# Substitutions in a minibinder against a Bifidobacterium response regulator

The target is a response regulator from Bifidobacterium, or possibly one domain of it. Its site combines a hydrophobic patch, formed by strands and a methionine-rich helix, with polar and charged edges.

Target sequence: MGGNEPETANVIRIGVLDNDPFALDAMCAMIAAMSRDLRIVWSTGSPAVAIEHCHNAHTRPDVLVLDMALGGITGADVCRRIRRRTSEVGIVCVTSYSTDVYRAEAIAAGAQGLLAKE

Starting design, a 90-residue minibinder: SKEELDEIEKELEEIKEKNDKVVELLKKKVAEGNKEAKEDLENFKKDNDEWIEKVKAQLEKDKKTGTQKVSKSSLKWMEVLNLYLLKKYQ

Predicted complex (target, then binder):
């Protein structure tokens, strides 16, 4: 048992959004394998749930990782909705399609990074 | 505070070192013909180079003005990007 307060890891709290449940599970597994310093605090297939989490300070992650193709809406739509009320979440978008197609829209919507999905 | 700005500056340098490792790894994969790595390299440079310059500029302003608009939380998504790409390609 170390000191009075154990060295708190600089844990980065991650939220994950992908409406495909198989892709959601795969992304969560990938993130968990990336580093012990990352903690998935929620994962969801619902854009509405993800937006609500980001707007509530108690559930807001440090970084949201979201898929760009969410069925009836896009990841850019989600970004715009989040940014209407908060800038305190980092947003990294992923897509299995060409990032060229999505990059301008994602950045304009308030995302900070764009990755090709594994 | 000055102590917090020093911590942010140190963390930024550590991120830049990881960025360099990511760039080297991606360039190697591009040379091997990996088209996805080419796409990832292009996006990574756009995302990180611009933001690193912005963070550096804001850090300089904060040092001169004695204010602190830059924060450690602004670096967290860059760390996630680095970790993702290192895991994907190593």
């Amino acid at each position: 048992m170390g000191g009075n307060e154990p060295e708190t890891a600089n844990v980065i709290r991650i939220g994950v959004l992908d409406n495909d449940p198989f892709a959601l599970d795969a992304m969560c597994a990938m993130i968990a394998a990336m580093s012990r310093d990352l903690r998935i605090v929620w994962s969801t297939g619902s854009p509405a749930v993800a937006i609500e989490h980001c707007h509530n300070a108690h559930t807001r992650p440090d970084v949201l990782v979201l898929d760009m193709a969410l069925g009836g809406i896009t990841g850019a739509d989600v970004c715009r909705r989040i940014r209407r009320r908060t800038s305190e979440v980092g947003i990294v978008c992923v897509t299995s399609y060409s990032t060229d197609v999505y990059r301008a829209e994602a950045i304009a919507a308030g995302a900070q990074g764009l990755l090709a999905k594994e | 505070s000055k102590e917090e700005l020093d911590e942010i500056e140190k963390e930024l340098e550590e991120i830049k070192e990881k960025n360099d490792k990511v760039v080297e790894l991606l360039k190697k994969k591009v040379a091997e013909g990996n088209k996805e790595a080419k796409e990832d390299l292009e996006n990574f440079k756009k995302d990180n180079d611009e933001w690193i310059e912005k963070v550096k500029a804001q850090l300089e302003k904060d040092k001169k003005t004695g204010t602190q608009k830059v924060s450690k939380s602004s670096l967290k998504w860059m760390e996630v990007l680095n970790l993702y790409l290192l895991k994907k390609y190593q």

The binder's helix 3 lies across target I12, M30, M34, V63 and L115, while helix 2 faces target T99 and R103. All structures and outcomes are computational predictions, computed from the modelled interface and not measured by experiment. Each trial makes substitutions in the best design so far and is compared with it.

## Trial 1: E39R + D40S + D47M

This combination ranks far worse than the starting design. Binder E39 originally hydrogen-bonds to target T99, D40 grazes target A116, and D47 forms a salt bridge with target R103. Methionine cannot form that bridge, but the variant has no reliable placement on the target, so the cause is uncertain.

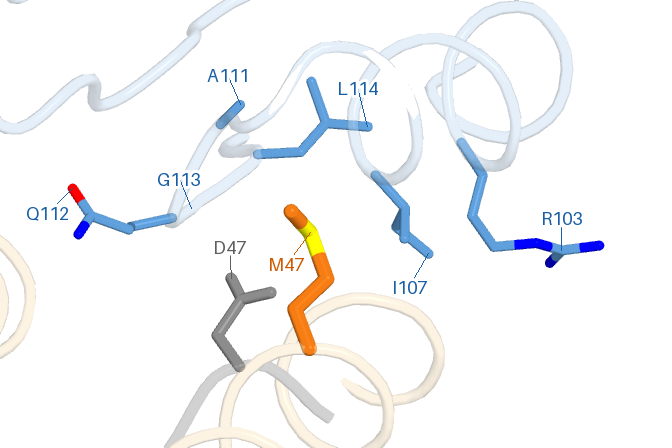
Binder D47M near target R103, G113 and L114, with the old side chain gray, the new one orange and target residues blue. The close-ups each come from a single predicted structure, whose polar contacts are dashed; only those that persist from model to model count as bonds in the text.

## Trial 2: E39K + Y84M

The pair gives a predicted gain and is carried forward. Binder K39 trades the hydrogen bonds to target T99 for a salt bridge with target D100. In helix 3, M84 gives up the tyrosine's hydrogen bonds to the target backbone but still packs against target M30, M34 and L115. Either the charge pairing or the flexible, nonpolar methionine could account for the gain.

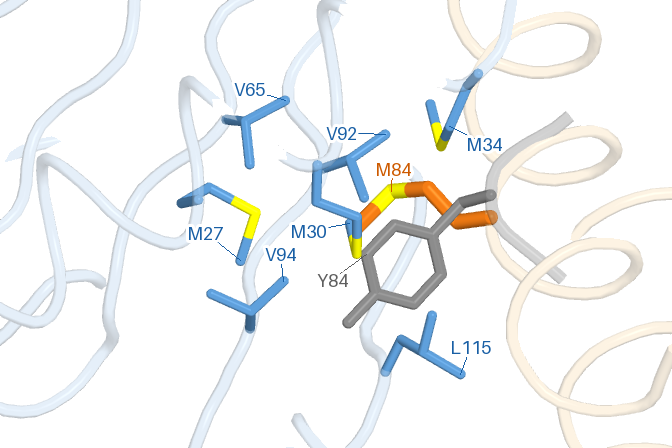
Binder Y84M among target M27, M30, M34 and L115.

## Trial 3: K39R + L81V

The ranking is essentially unchanged, and neither substitution is kept. Binder R39 loses the bridge to target D100 and only brushes T99. The smaller V81 retains the leucine's contact with target L115 and adds V92. Both changes may be tolerated, or their effects may cancel.

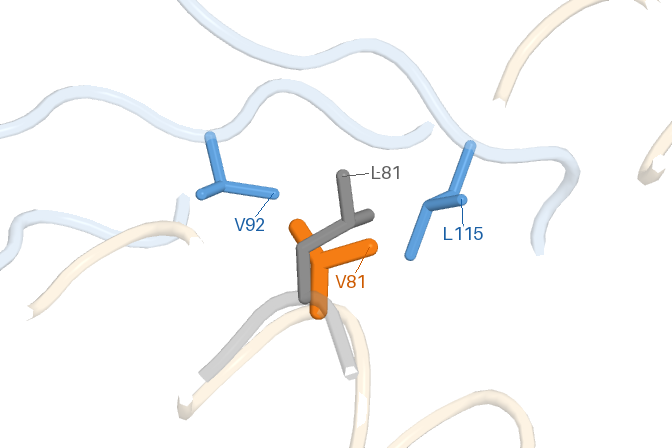
Binder L81V beside target V92 and L115.

## Trial 4: K72R + K76Y

This variant ranks better and becomes the best design so far. Binder K72 has no stable contact, whereas R72 hydrogen-bonds to the backbone of target V11 and takes over the salt bridge to target D62 from K76. Y76 continues to pack against target I12, and binder S73 now meets target E88 and V89. The pair appears to divide the work, with arginine serving the acidic edge and the aromatic ring covering a nonpolar side chain.

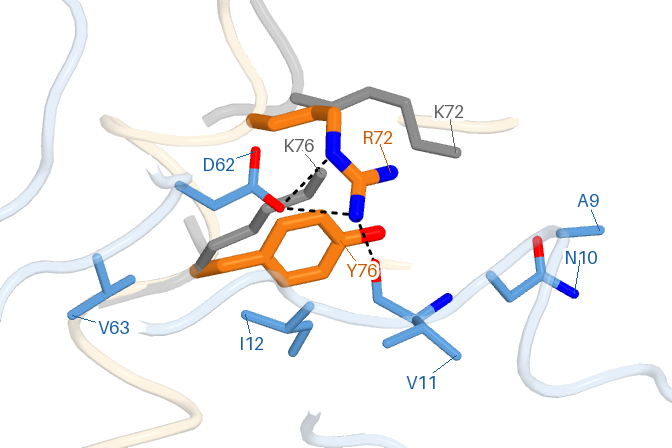
Binder K72R + K76Y near target V11, I12 and D62.

## Trial 5: D47Y + S73L + W77L

A large predicted loss follows. Before the change, binder D47 pairs with target R103, S73 rests against target E88 and V89, and W77 against target G90 and Q112. The variant lacks a dependable binding mode, so the effects of the lost charge, added bulk at 73 and missing ring cannot be told apart.

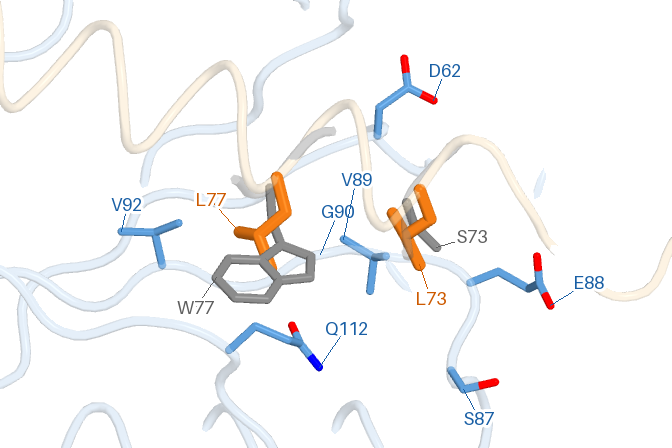
Binder S73L + W77L near target E88, V89, G90 and Q112.

## Trial 6: D40M + Y76I

Together these rank far worse. Binder D40 has only a marginal contact with target L115, while Y76 covers target I12. Both replacements are hydrophobic, yet no trustworthy complex emerges to explain the result.

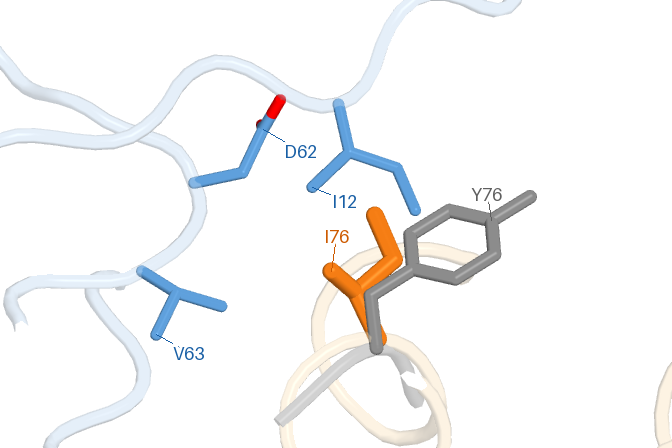
Binder Y76I near target I12, D62 and V63.

## Trial 7: W77R + E79T + K88S

The predicted loss is large. Binder R77 keeps the tryptophan's contacts with target G90 and Q112, and T79 still touches target I12. S88, however, loses the lysine's hydrogen bond to the backbone of target A116, and the unchanged binder R72 releases target V11 and D62. Weakening both ends of helix 3 is a plausible cause.

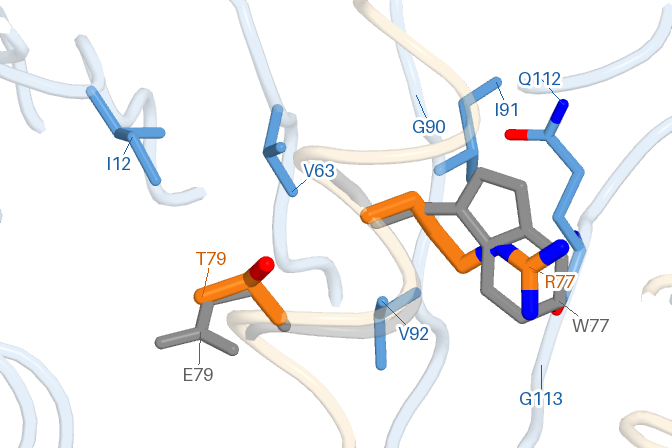
Binder W77R + E79T near target I12, G90 and Q112.

## Trial 8: E36Y + Y76I

This pair ranks worse. Binder Y36 makes no lasting contact, where the glutamate grazes target A116. I76 still packs against target I12, but binder R72 loses its hydrogen bond to target V11. Isoleucine may support the neighbouring contacts less well than tyrosine. The loss is smaller than in trial 6, which shares Y76I, so the accompanying substitution also appears to matter.

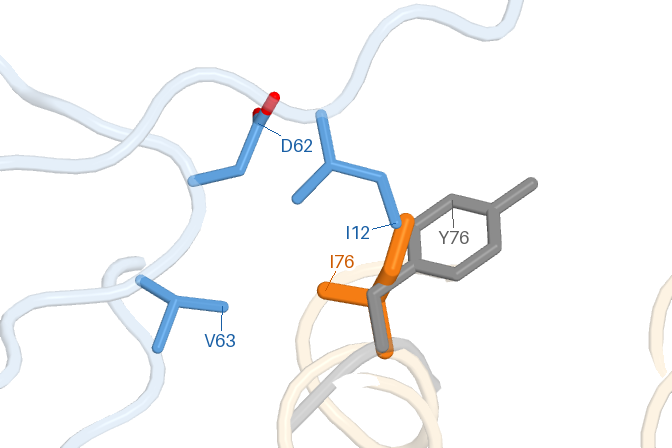
Binder Y76I beside target I12, D62 and V63.

## Trial 9: N43Q + Y76M

The result is a large predicted loss. The longer binder Q43 stays against target R103 but drops the asparagine's hydrogen bond to target T99. M76 keeps target I12 and also touches D62, while binder R72 loses both V11 and D62 on the target. Nonpolar contact at 76 does not seem sufficient to preserve this arrangement.

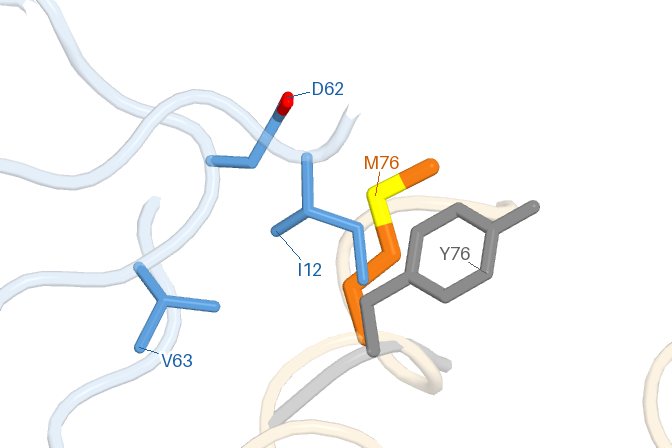
Binder Y76M beside target I12, D62 and V63.

## Trial 10: N43K + E79D

These substitutions rank far worse. Binder K43 leaves target R103 and bridges to target D100, but binder K39 loses its own bridge there, suggesting that the lysines compete. The shorter D79 scarcely reaches target I12, against which the glutamate packs, and binder R72 loses its hydrogen bond to target V11.

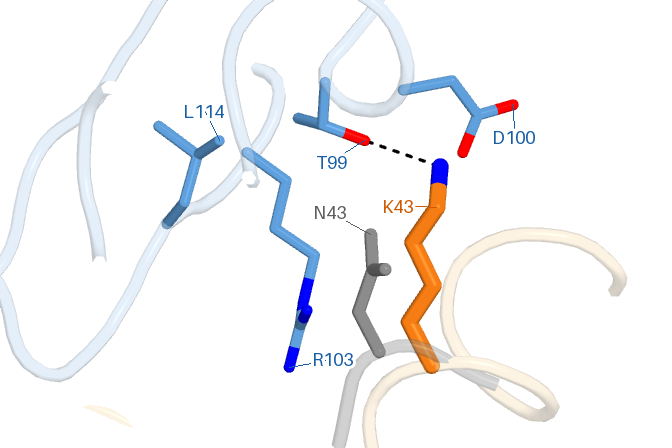
Binder N43K near target T99, D100 and R103.

## Trial 11: D47V + R72H + L81E

The three bring a predicted loss. Binder V47 cannot maintain the salt bridge with target R103, and the shorter, largely neutral H72 holds neither target V11 nor D62. E81 keeps the leucine's contact with target L115 but places a charge against a nonpolar surface. Any of these could contribute.

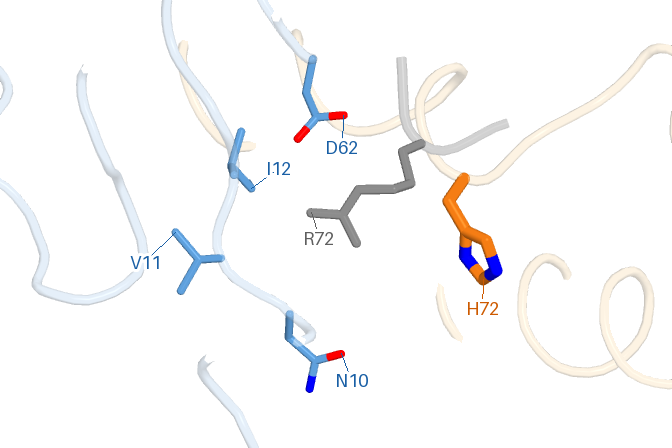
Binder R72H near target V11 and D62.

## Trial 12: E36I + S73R

The design ranks about the same and is not carried forward. Binder I36, like the glutamate, makes only glancing contact. R73 replaces the serine's packing with salt bridges to target D62 and E88, while binder R72 disengages. One arginine appears to stand in for the other at this acidic edge.

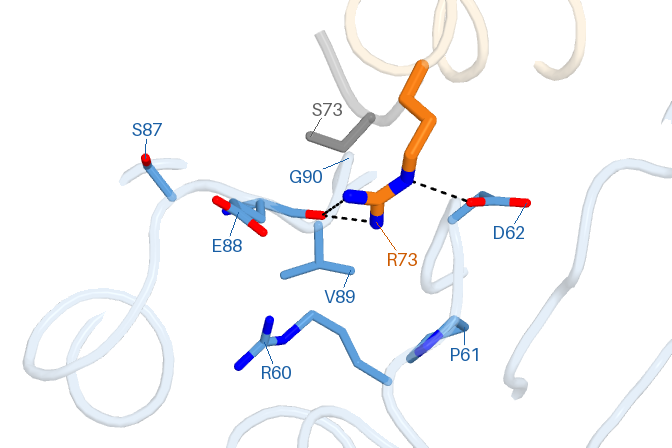
Binder S73R near target D62, E88 and V89.

## Trial 13: R72N + V80I

This pair produces a large predicted loss. Binder I80 extends the valine's contact with target V63 to I14 and L38, but N72 loses the arginine's hold on target V11 and D62. The extra packing may fail to compensate, or the larger side chain may itself crowd the site.

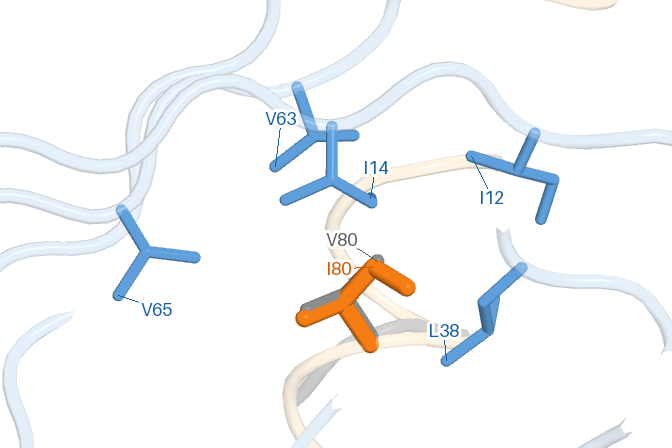
Binder V80I among target I14, L38 and V63.

## Trial 14: E7K + K46E + L83N

The combination ranks better, and all three substitutions are kept. Binder K46 sits close to the like charge of target R103, whereas E46 forms a salt bridge with it, and binder N43 gains a hydrogen bond to the same arginine. N83 loses target S35 but retains M34 and L38, and K7 in helix 1 only skims target N10. Turning repulsion into attraction is the likeliest explanation, although K46E is not tested alone.

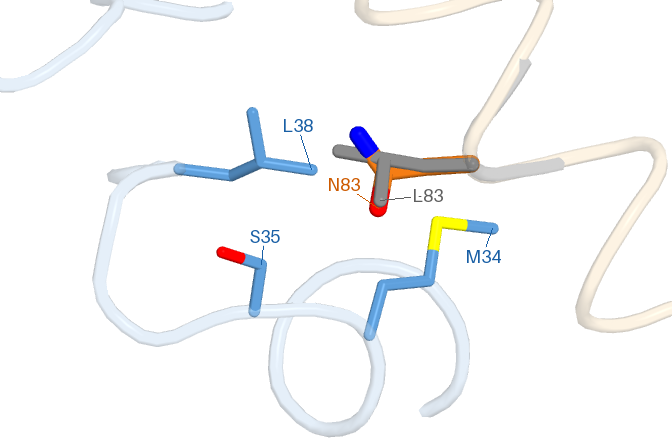
Binder L83N beside target M34, S35 and L38.

## Trial 15: D47A + W77S

The variant ranks far worse. Binder A47 loses the salt bridge to target R103. S77 hydrogen-bonds to target Q112 but lacks the tryptophan's contact with target V63, and binder R72 lets go of target V11 and D62. The smaller side chains probably sacrifice both charge pairing and nonpolar coverage.

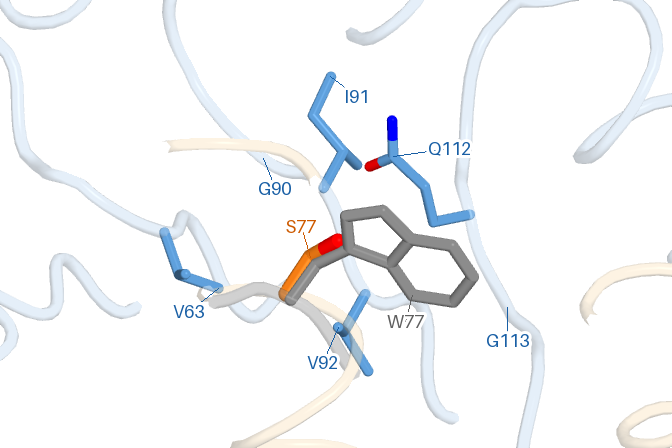
Binder W77S near target V63, G90 and Q112.

## Trial 16: K7Y + E46W

Here the predicted loss is large. Binder Y7 turns a faint contact with target N10 into a hydrogen bond, and W46 packs against target R103 and I107. However, the bridges to target R103 from binder positions 46 and 47 both disappear, suggesting that aromatic packing is a poor replacement for charge pairing here.

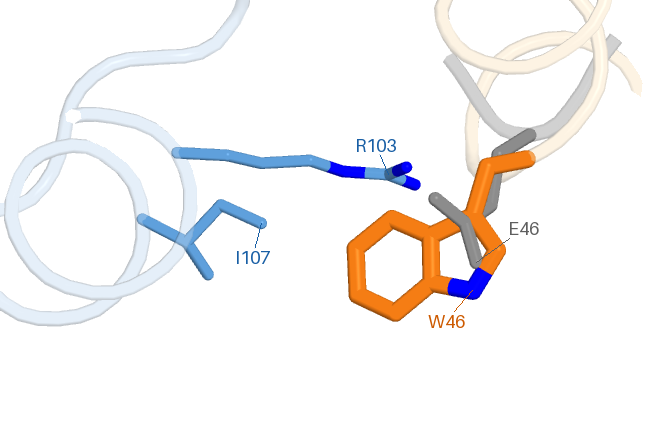
Binder E46W beside target R103 and I107.

## Trial 17: Y76V + W77H + M84D

This set ranks far worse. Beforehand, binder Y76 packs against target I12, W77 against target V63 and Q112, and M84 against target M27, M34 and L115. Burying an aspartate in that last pocket would probably be costly, but the complex is too uncertain to assign a cause.

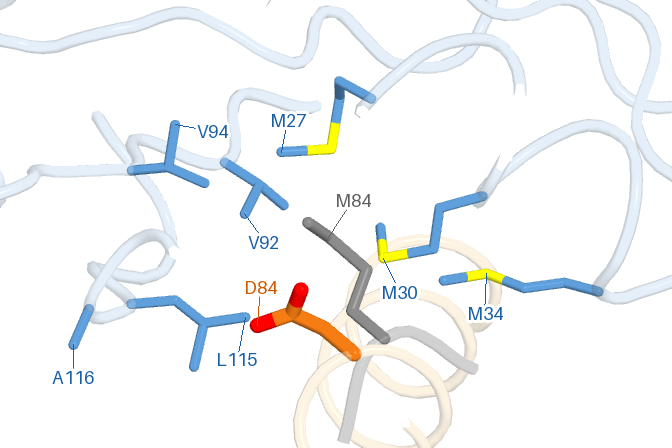
Binder M84D near target M27, M34 and L115.

## The final design and what the target favors

The best design overall comes from trial 14 and carries E7K + E39K + K46E + K72R + K76Y + L83N + Y84M. It ranks far better than the start, and its interface is predicted with confidence.

Final sequence: SKEELDKIEKELEEIKEKNDKVVELLKKKVAEGNKEAKKDLENFKEDNDEWIEKVKAQLEKDKKTGTQKVSRSSLYWMEVLNNMLLKKYQ

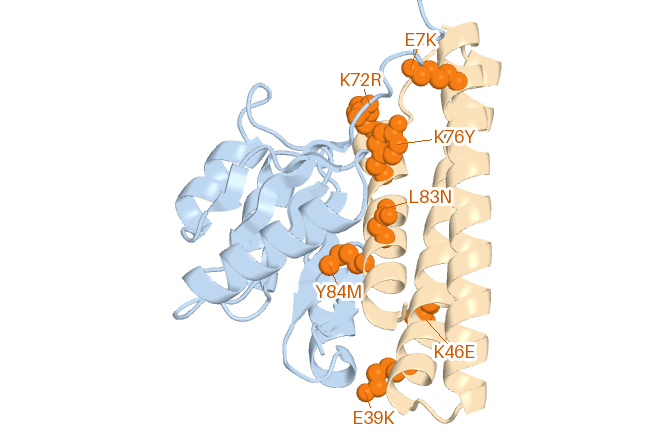
The final complex, with the target pale blue, the binder pale orange and side chains that differ from the start as orange spheres.

Because every trial combines substitutions, preferences at single positions are inferences. On binder helix 2, the predictions favor lysine at 39 facing target D100, with asparagine at 43 and acidic residues at 46 and 47 around target R103. On helix 3, they favor arginine at 72 for target V11 and D62, aromatic rings at 76 and 77 over target I12 and V63, and methionine at 84 against target M27, M34 and L115. Binder E79, V80, N83, L85 and K87 complete the packing, and K88 hydrogen-bonds to the backbone of target A116.

The predictions argue against removing the acids that face target R103, adding a second lysine beside target D100, replacing the rings at binder 76 and 77, or putting charge into the hydrophobic patch. They also disfavor changes that leave target D62 without an arginine partner, even when new contacts form elsewhere.